# Side-chain preferences at the interface of a minibinder with a DUF6894 protein

The target was a DUF6894 domain-containing protein from an unclassified Mesorhizobium, possibly a single domain of it: MPRYFFDTIEDSQIVRDDLGIDMSQLEMRAEAKRVLPSIAVEHPLALDRNEFVVRVRDENGCYVYEVSLILVARLLMA

The starting design was an 86-residue minibinder: EEELKRLAEAFIEEAKEKYEGKDPEVLEELIEAAESMKKQKEEGEDDIYIPFRVKRYRLEPYFSDPDPKAILPFLLAVTEAYVKAQ

Co-folded model of the target and the binder:
């Protein structure tokens, strides 16, 4: 069973996954999509532009999948 | 497609429980956001862009290759965060 490592990137902060999880390629893509919004929800949303990325590595250290979420929040004057 | 409809309907019911009678403008925006997400997925879009308003804030989330099951809970959570940020 393949092993995948889910690195998370919040704006310019990178958190590498040193543990990894054994799962199929199909399960890996679903997990990346599920994790991305939950990271964003737990992050303080104080900035006008917030960028969240989940980048997946395989056992060889190669990046094989990526999902991103950009949240722009603008305070309206009128 | 049928799953999208089911997900959108469940989301709208949850949004009604939170905002109907309290913040009808917020509820309206959430309903429009769910319909927009559904339309974009039905049109085959890989990336989803759902601008919507929460009180004094305009929120513009952009999702790369998203799972609809994850989008809708995110919209609710972000909405609540920005309602509280007044």
């Amino acid at each position: 069973m393949p092993r995948y490592f889910f690195d998370t990137i919040e704006d310019s902060q990178i958190v590498r996954d040193d543990l990894g999880i054994d799962m199929s390629q199909l399960e890996m893509r679903a997990e990346a999509k599920r994790v991305l919004p939950s990271i964003a929800v737990e992050h303080p949303l104080a900035l006008d532009r917030n960028e969240f990325v989940v980048r997946v590595r395989d056992e060889n250290g190669c990046y094989v999948y990526e999902v991103s979420l950009i949240l722009v929040a603008r305070l309206l004057m009128a | 497609e049928e799953e999208l409809k089911r997900l959108a309907e469940a989301f709208i019911e949850e949004a009604k429980e939170k905002y109907e009678g309290k913040d009808p403008e917020v509820l309206e925006e959430l309903i429009e956001a769910a319909e927009s997400m559904k339309k974009q997925k039905e049109e085959g879009e890989d990336d989803i862009y759902i601008p919507f308003r929460v009180k004094r804030y305009r929120l513009e989330p952009y999702f790369s290759d998203p799972d609809p099951k994850a989008i809708l809970p995110f919209l609710l959570a972000v909405t609540e965060a920005y309602v509280k940020a007044q």

The site comprised a target strand, from Y65 to L75, and a neighbouring target helix bearing K33, P37 and V41. The binder's third strand paired with the target strand through backbone hydrogen bonds from R58, E60, Y62 and S64, while its third helix lay against the target helix. Target residues are labelled as such throughout, and all others belong to the binder.

All structures and effects described here came from a structure prediction model, and real binding may differ.

## The paired strand and the helix beside it

The first mutant combined R to K at position 53, L to F at position 59 and P to I at position 61, and was expected to leave affinity about unchanged. K53 and I61 kept the existing contacts with target L76 and L71, respectively. F59 reached target L71 as well as A73, without evident net benefit, so the starting design remained the parent sequence.

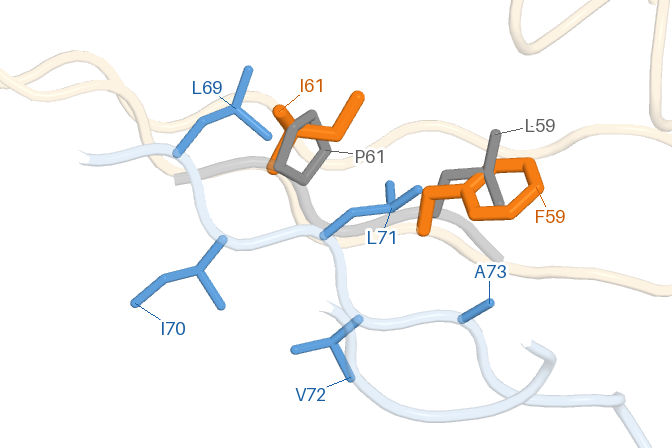
L to F at position 59 and P to I at position 61 near target L71 and A73, with old side chains gray, new ones orange and target residues blue. In every panel, a dashed line is a polar contact in that particular model; only those that persist from model to model count as bonds in the text.

Substituting P to L at position 61 and F to A at position 74 likewise made little difference to expected affinity. F74 had covered target P37, A40, V41 and L69, whereas alanine reached only the proline. L61 still touched target L71, now joined by V78, which may have offset the loss.

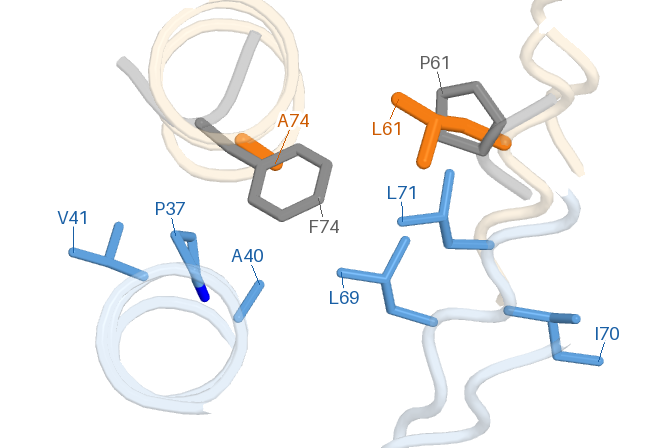
F to A at position 74 and P to L at position 61, with target P37, V41, L69 and L71.

Together, R to Y at position 58, L to Q at position 59 and Y to I at position 62 were expected to reduce affinity greatly. The binder could not be placed reliably. In the parent sequence, R58 and Y62 had paired with the backbone of target R74 and I70, and L59 had rested on target A73. Disturbed strand pairing was a plausible cause.

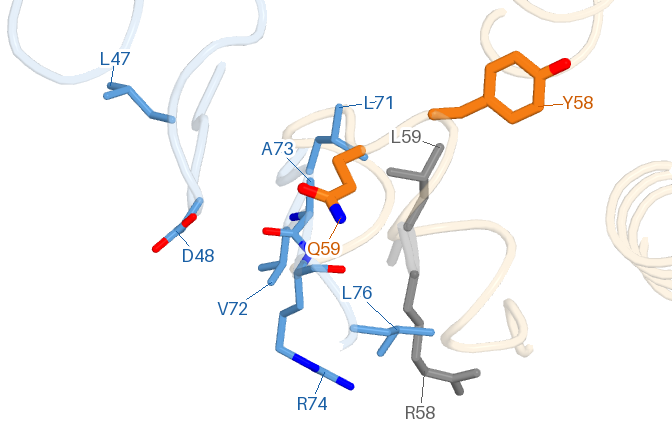
R to Y at position 58 and L to Q at position 59, overlaid on the parent pose near target A73, R74 and L76.

With R to L at position 53 and Y to F at position 82, expected affinity also fell sharply, and no dependable complex emerged. R53 had touched target L76, and Y82 target L45 and A73. Losing either the charge or the hydroxyl could have been responsible.

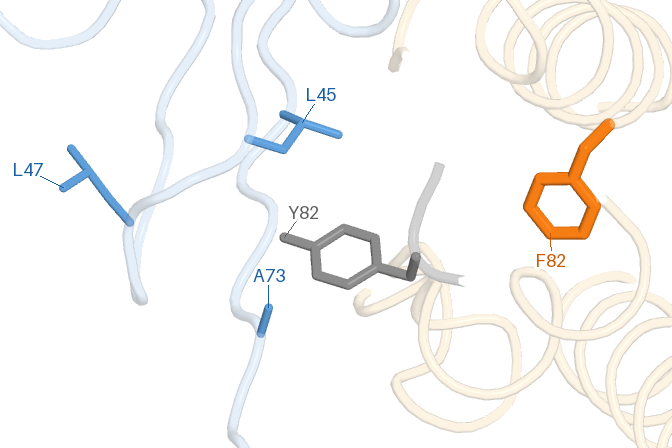
Y to F at position 82, overlaid on the parent pose near target L45, L47 and A73.

Pairing L to F at position 59 with A to Y at position 70 was expected to enhance affinity. F59 extended from target A73 to L45 and L71, while Y70 lay against target K33 and R34 instead of P37. The larger rings presumably buried more surface, although several contacts disappeared, including the salt bridge from E60 to target R74. Neither substitution was tested alone, and both entered the parent sequence.

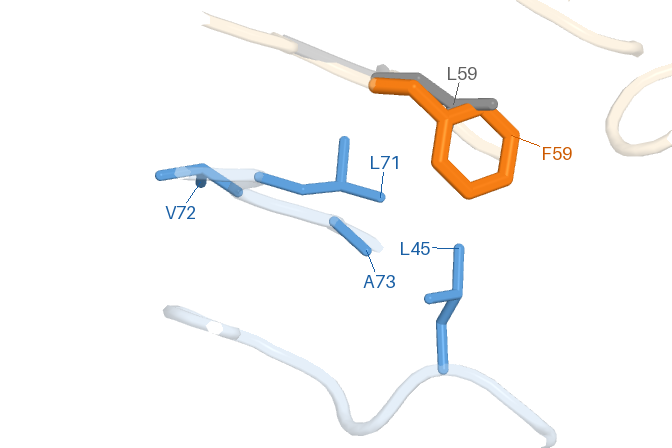
L to F at position 59, with target L45, L71 and A73.

## The strand, its flanking loops and nearby helix contacts

A mutant carrying R to F at position 56, Y to I at position 57 and D to M at position 65 was expected to reduce affinity substantially. F56 and I57 preserved the contacts with target L76 and L75. D65, however, had formed a salt bridge with target K33 and a hydrogen bond with target Y65, and methionine only grazed the lysine. The S64 side chain also lost its hydrogen bonds to target S68, suggesting that this polar end of the interface had loosened.

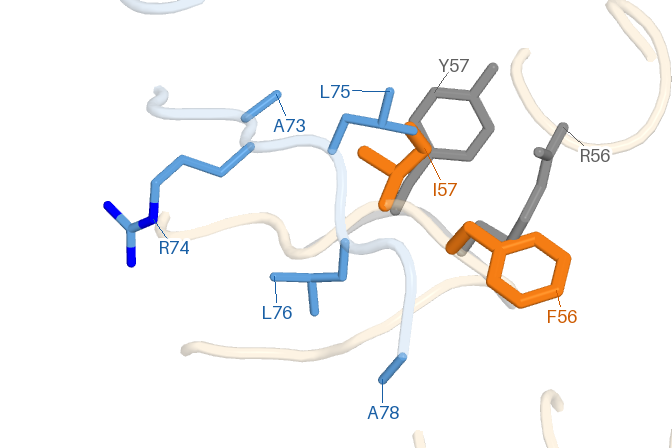
R to F at position 56 and Y to I at position 57, with target L75 and L76.

Changing R to L at position 58 and F to L at position 59 brought a large expected loss of affinity, with no credible binding geometry. Leucine at 59 had been compatible with the starting complex, so suspicion fell on the removal of R58, which had lain against target L76.

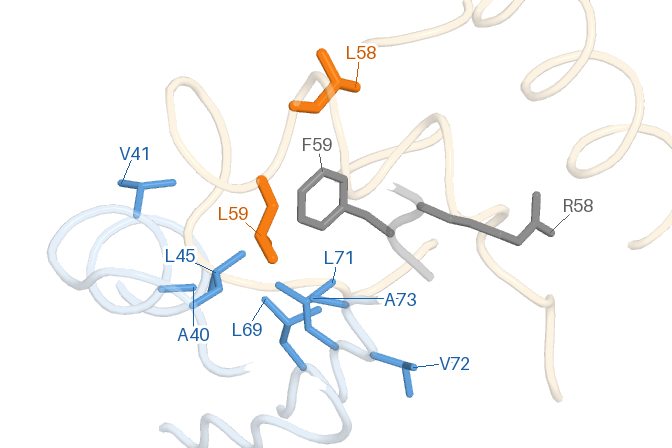
R to L at position 58 and F to L at position 59, overlaid on the parent pose near target L45, L71 and A73.

The combination of E to D at position 60, Y to V at position 70 and A to G at position 77 was expected to reduce affinity markedly. D60 gained a salt bridge with target R74, but the like-charged R58 now sat near that arginine too. V70 exchanged target R34 for P37, and G77 almost lost contact with target V41. Glycine may also have destabilised the binder helix.

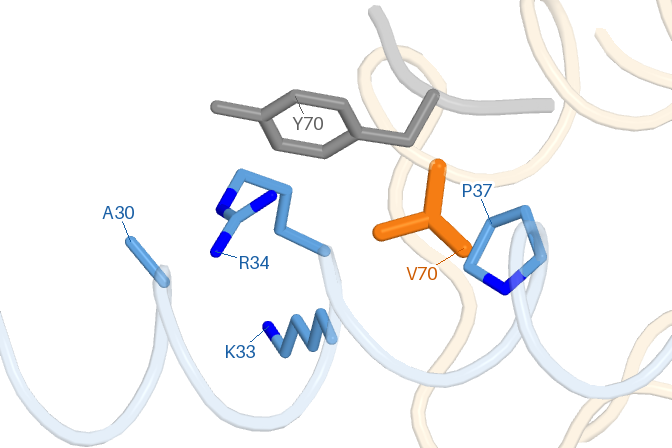
Y to V at position 70, with target K33, R34 and P37.

For R to Q at position 56, E to W at position 60 and D to Q at position 65, the expected reduction in affinity was again severe. The binder's placement was too uncertain to reveal new contacts. All three charged residues had bonded to the target: R56 and E60 through the backbone, and D65 to target K33 and Y65.

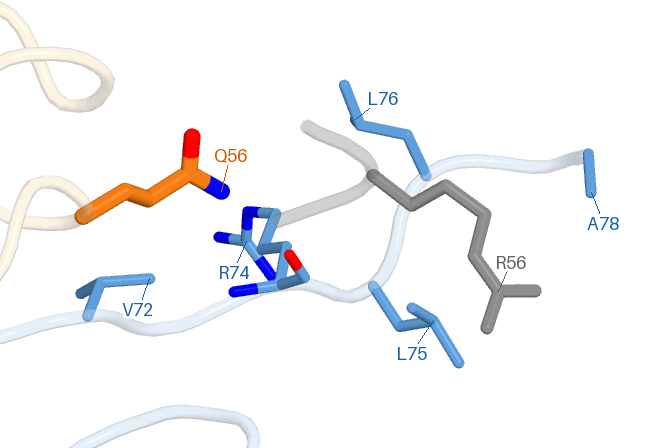
R to Q at position 56, overlaid on the parent pose near target L75 and L76.

Introducing R to E at position 58, F to L at position 59 and F to V at position 63 was expected to preserve affinity. E58 retained the backbone bond to target R74 and added a salt bridge to it. L59 withdrew to target A73 alone, while V63 still met target L69. The new charge pair may have balanced the smaller side chains.

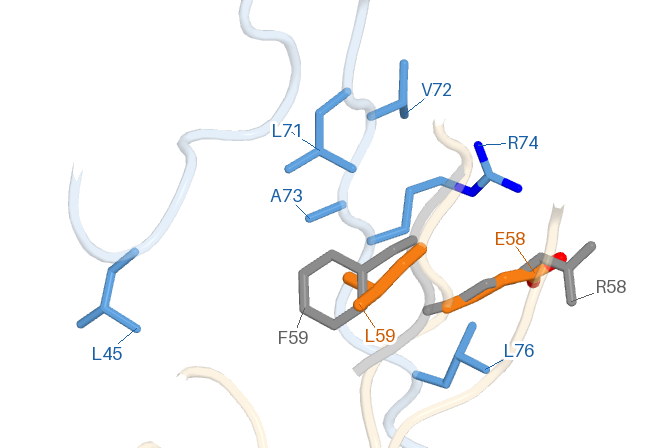
R to E at position 58 and F to L at position 59, with target L71, A73 and R74.

When K to S at position 55 accompanied R to E at position 58, the pair was expected to reduce affinity. Both E58 and E60 formed salt bridges with target R74, and neither residue at 55 touched the target consistently. The contacts did not explain the decline.

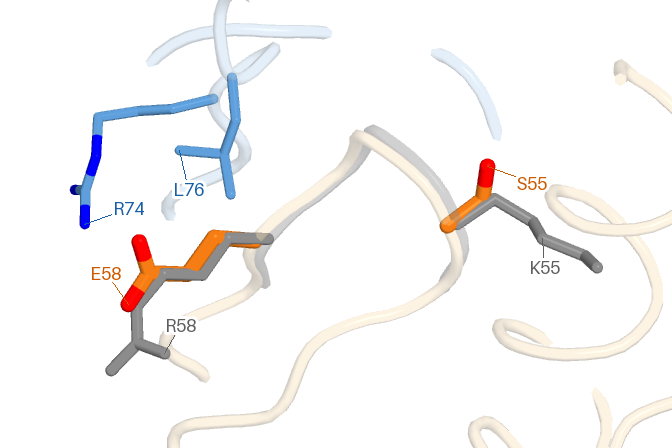
K to S at position 55 and R to E at position 58, with target R74 and L76.

Another mutant joined R to V at position 58, Y to W at position 62 and S to H at position 64, and its expected affinity was far lower. No trustworthy complex was obtained. All three positions had made backbone bonds to the target strand, and the S64 hydroxyl had also bonded to target S68, so the pairing may have been disrupted.

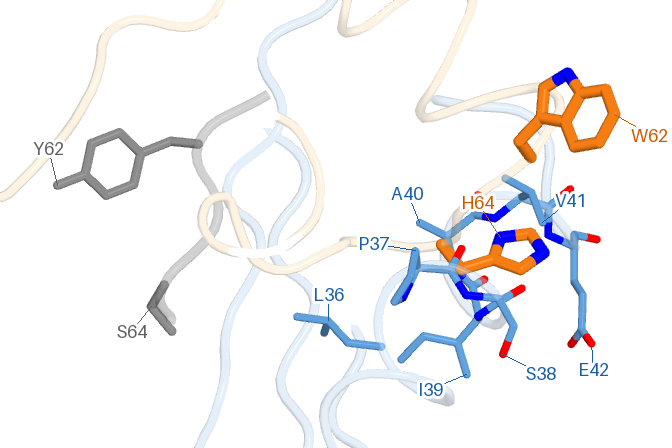
Y to W at position 62 and S to H at position 64, overlaid on the parent pose, with target P37, A40 and V41.

## The C-terminal helix and the edges of the strand pair

The substitutions M to I at position 37, F to L at position 59 and A to K at position 81 were expected to enhance affinity. A81 had made no stable contact, but lysine lay along target L45 and hydrogen-bonded to the backbone of target V41 and H43. Carbonyls exposed at a helix end suit an amino group, making this a plausible source of the gain, though it was not isolated. I37 had no persistent target contact, and L59 touched only target A73. All three were carried into the parent sequence.

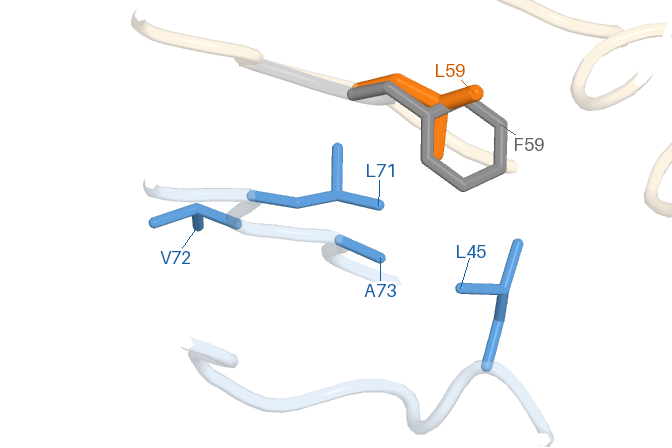
F to L at position 59, with target L45, L71 and A73.

On this background, E to R at position 14, R to E at position 58 and P to I at position 61 left expected affinity essentially level. Position 14 stayed outside the interface, and I61 replaced proline against target L71. E58 kept the contacts with target R74 and L76, this time without a salt bridge.

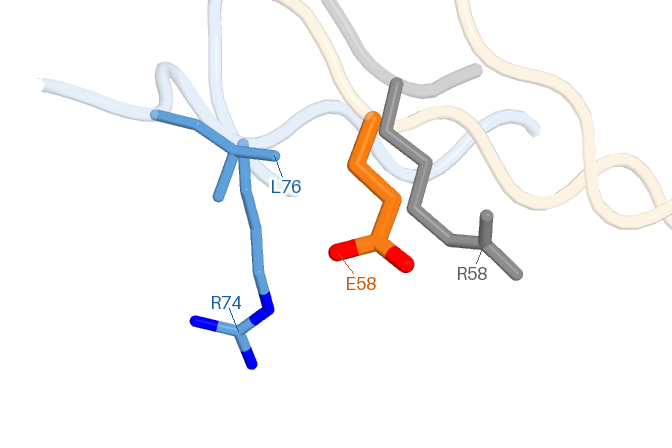
R to E at position 58, with target R74 and L76.

Combining R to V at position 58 with Y to I at position 62 was expected to reduce affinity steeply, and left the binding mode unresolved. Both positions had paired with the target backbone, at R74 and I70. Valine and isoleucine generally favour strands, so strand propensity alone seemed insufficient here.

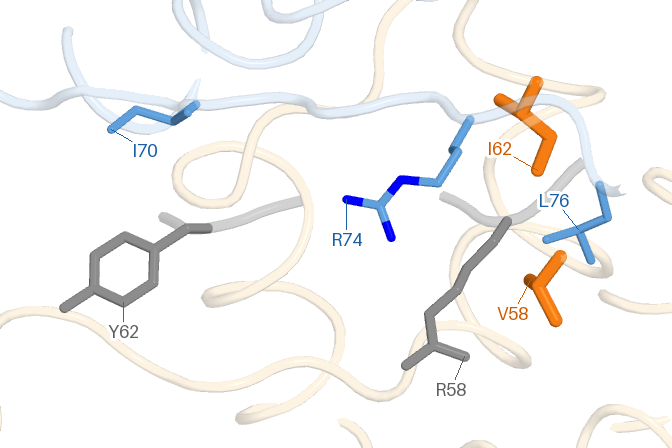
R to V at position 58 and Y to I at position 62, overlaid on the parent pose near target I70, R74 and L76.

With R to A at position 56 and D to E at position 65, affinity was expected to fall. A56 held the backbone bond to target L76 but lost arginine's contact with target L75. The longer E65 still bonded to target Y65 and reached target V67, yet gave up the salt bridge to target K33. Either loss could have mattered.

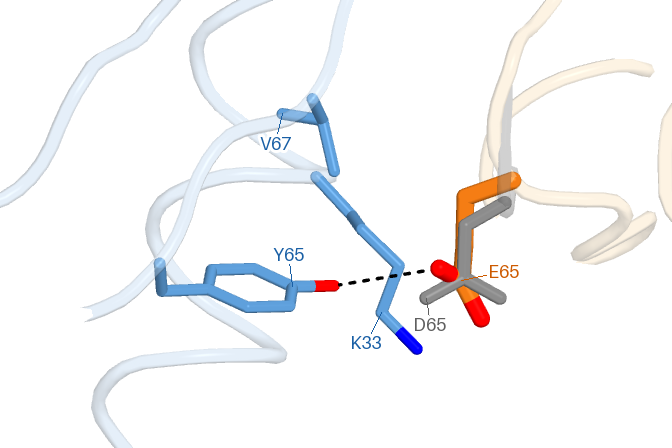
D to E at position 65, with target K33, Y65 and V67.

A mutant bearing Y to W at position 57, V to I at position 78 and A to Q at position 85 was expected to reduce affinity greatly. It yielded no reliable arrangement of the chains. Of the original residues, only Y57 had steadily touched the target, at L47 and L75, and tryptophan may have fitted poorly there.

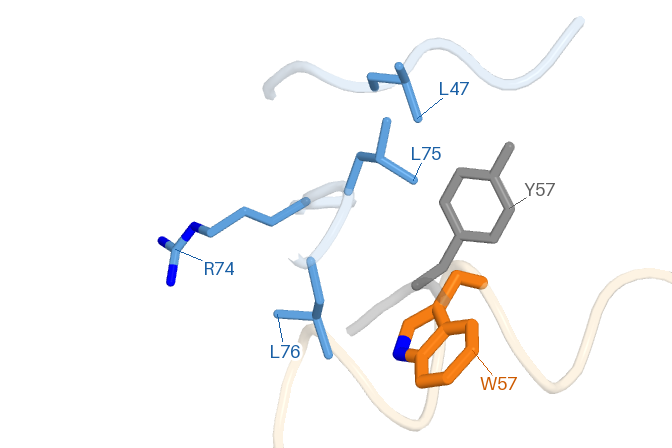
Y to W at position 57, overlaid on the parent pose near target L47 and L75.

Taken together, S to Y at position 64 and V to I at position 78 were expected to enhance affinity. Y64 kept the backbone bond to target S68 and traded serine's side-chain hydrogen bonds for packing across target S68 and I70. I78 reached target L71, which valine had not steadily touched in the parent sequence. Added nonpolar contact at either position may have outweighed the accompanying loss of the salt bridge from D65 to target K33. Both substitutions were retained.

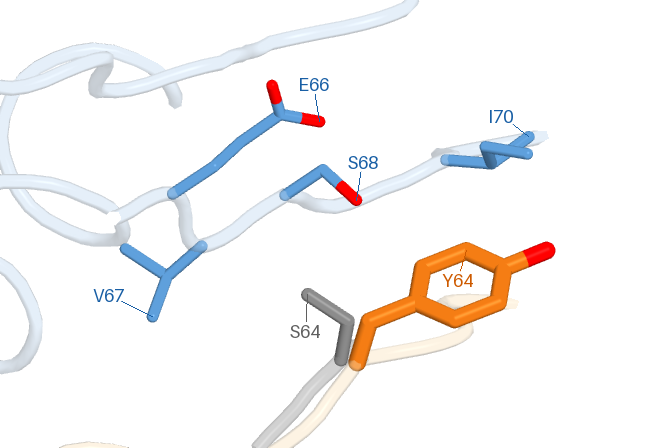
S to Y at position 64, with target S68 and I70.

## The interface as a whole

This last mutant was the best overall, with far higher expected affinity than the starting design. It differed from the start by I37, Y64, Y70, I78 and K81: EEELKRLAEAFIEEAKEKYEGKDPEVLEELIEAAESIKKQKEEGEDDIYIPFRVKRYRLEPYFYDPDPKYILPFLLAITEKYVKAQ

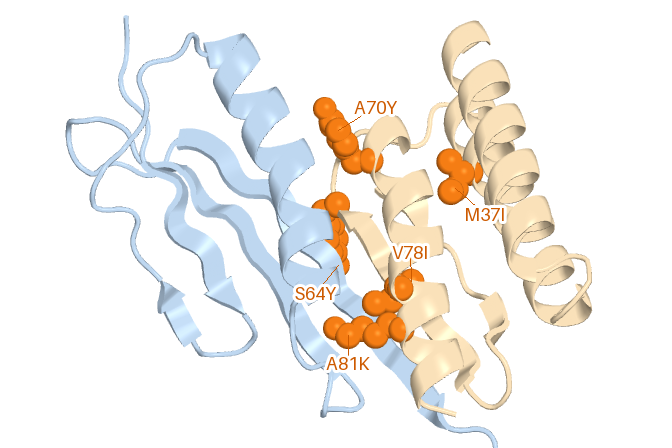
The whole final complex, with the target pale blue, the binder pale orange and side chains that differ from the start as orange spheres.

The predictions favoured a binder that paired with the target backbone through positions 56, 58, 60, 62 and 64, and covered target L75, A73, L71 and L69 with aromatic or nonpolar side chains at 57, 59, 61 and 63. Size was fairly flexible at 59, 61 and 63, as at helix position 74. Gains, always in combination, accompanied longer side chains reaching nearby surface: tyrosine at 64 and 70, isoleucine at 78, and lysine at 81 beside the end of the target helix.

The predictions also favoured a charged residue at 58, although extra salt bridges to target R74 brought no net advantage. They disfavoured mutants with hydrophobic or aromatic residues at 58, glycine at 77, or replacements of R56, Y57, E60, Y62, D65 or Y82. Because none of these substitutions was made alone, they marked positions to treat cautiously rather than individual requirements.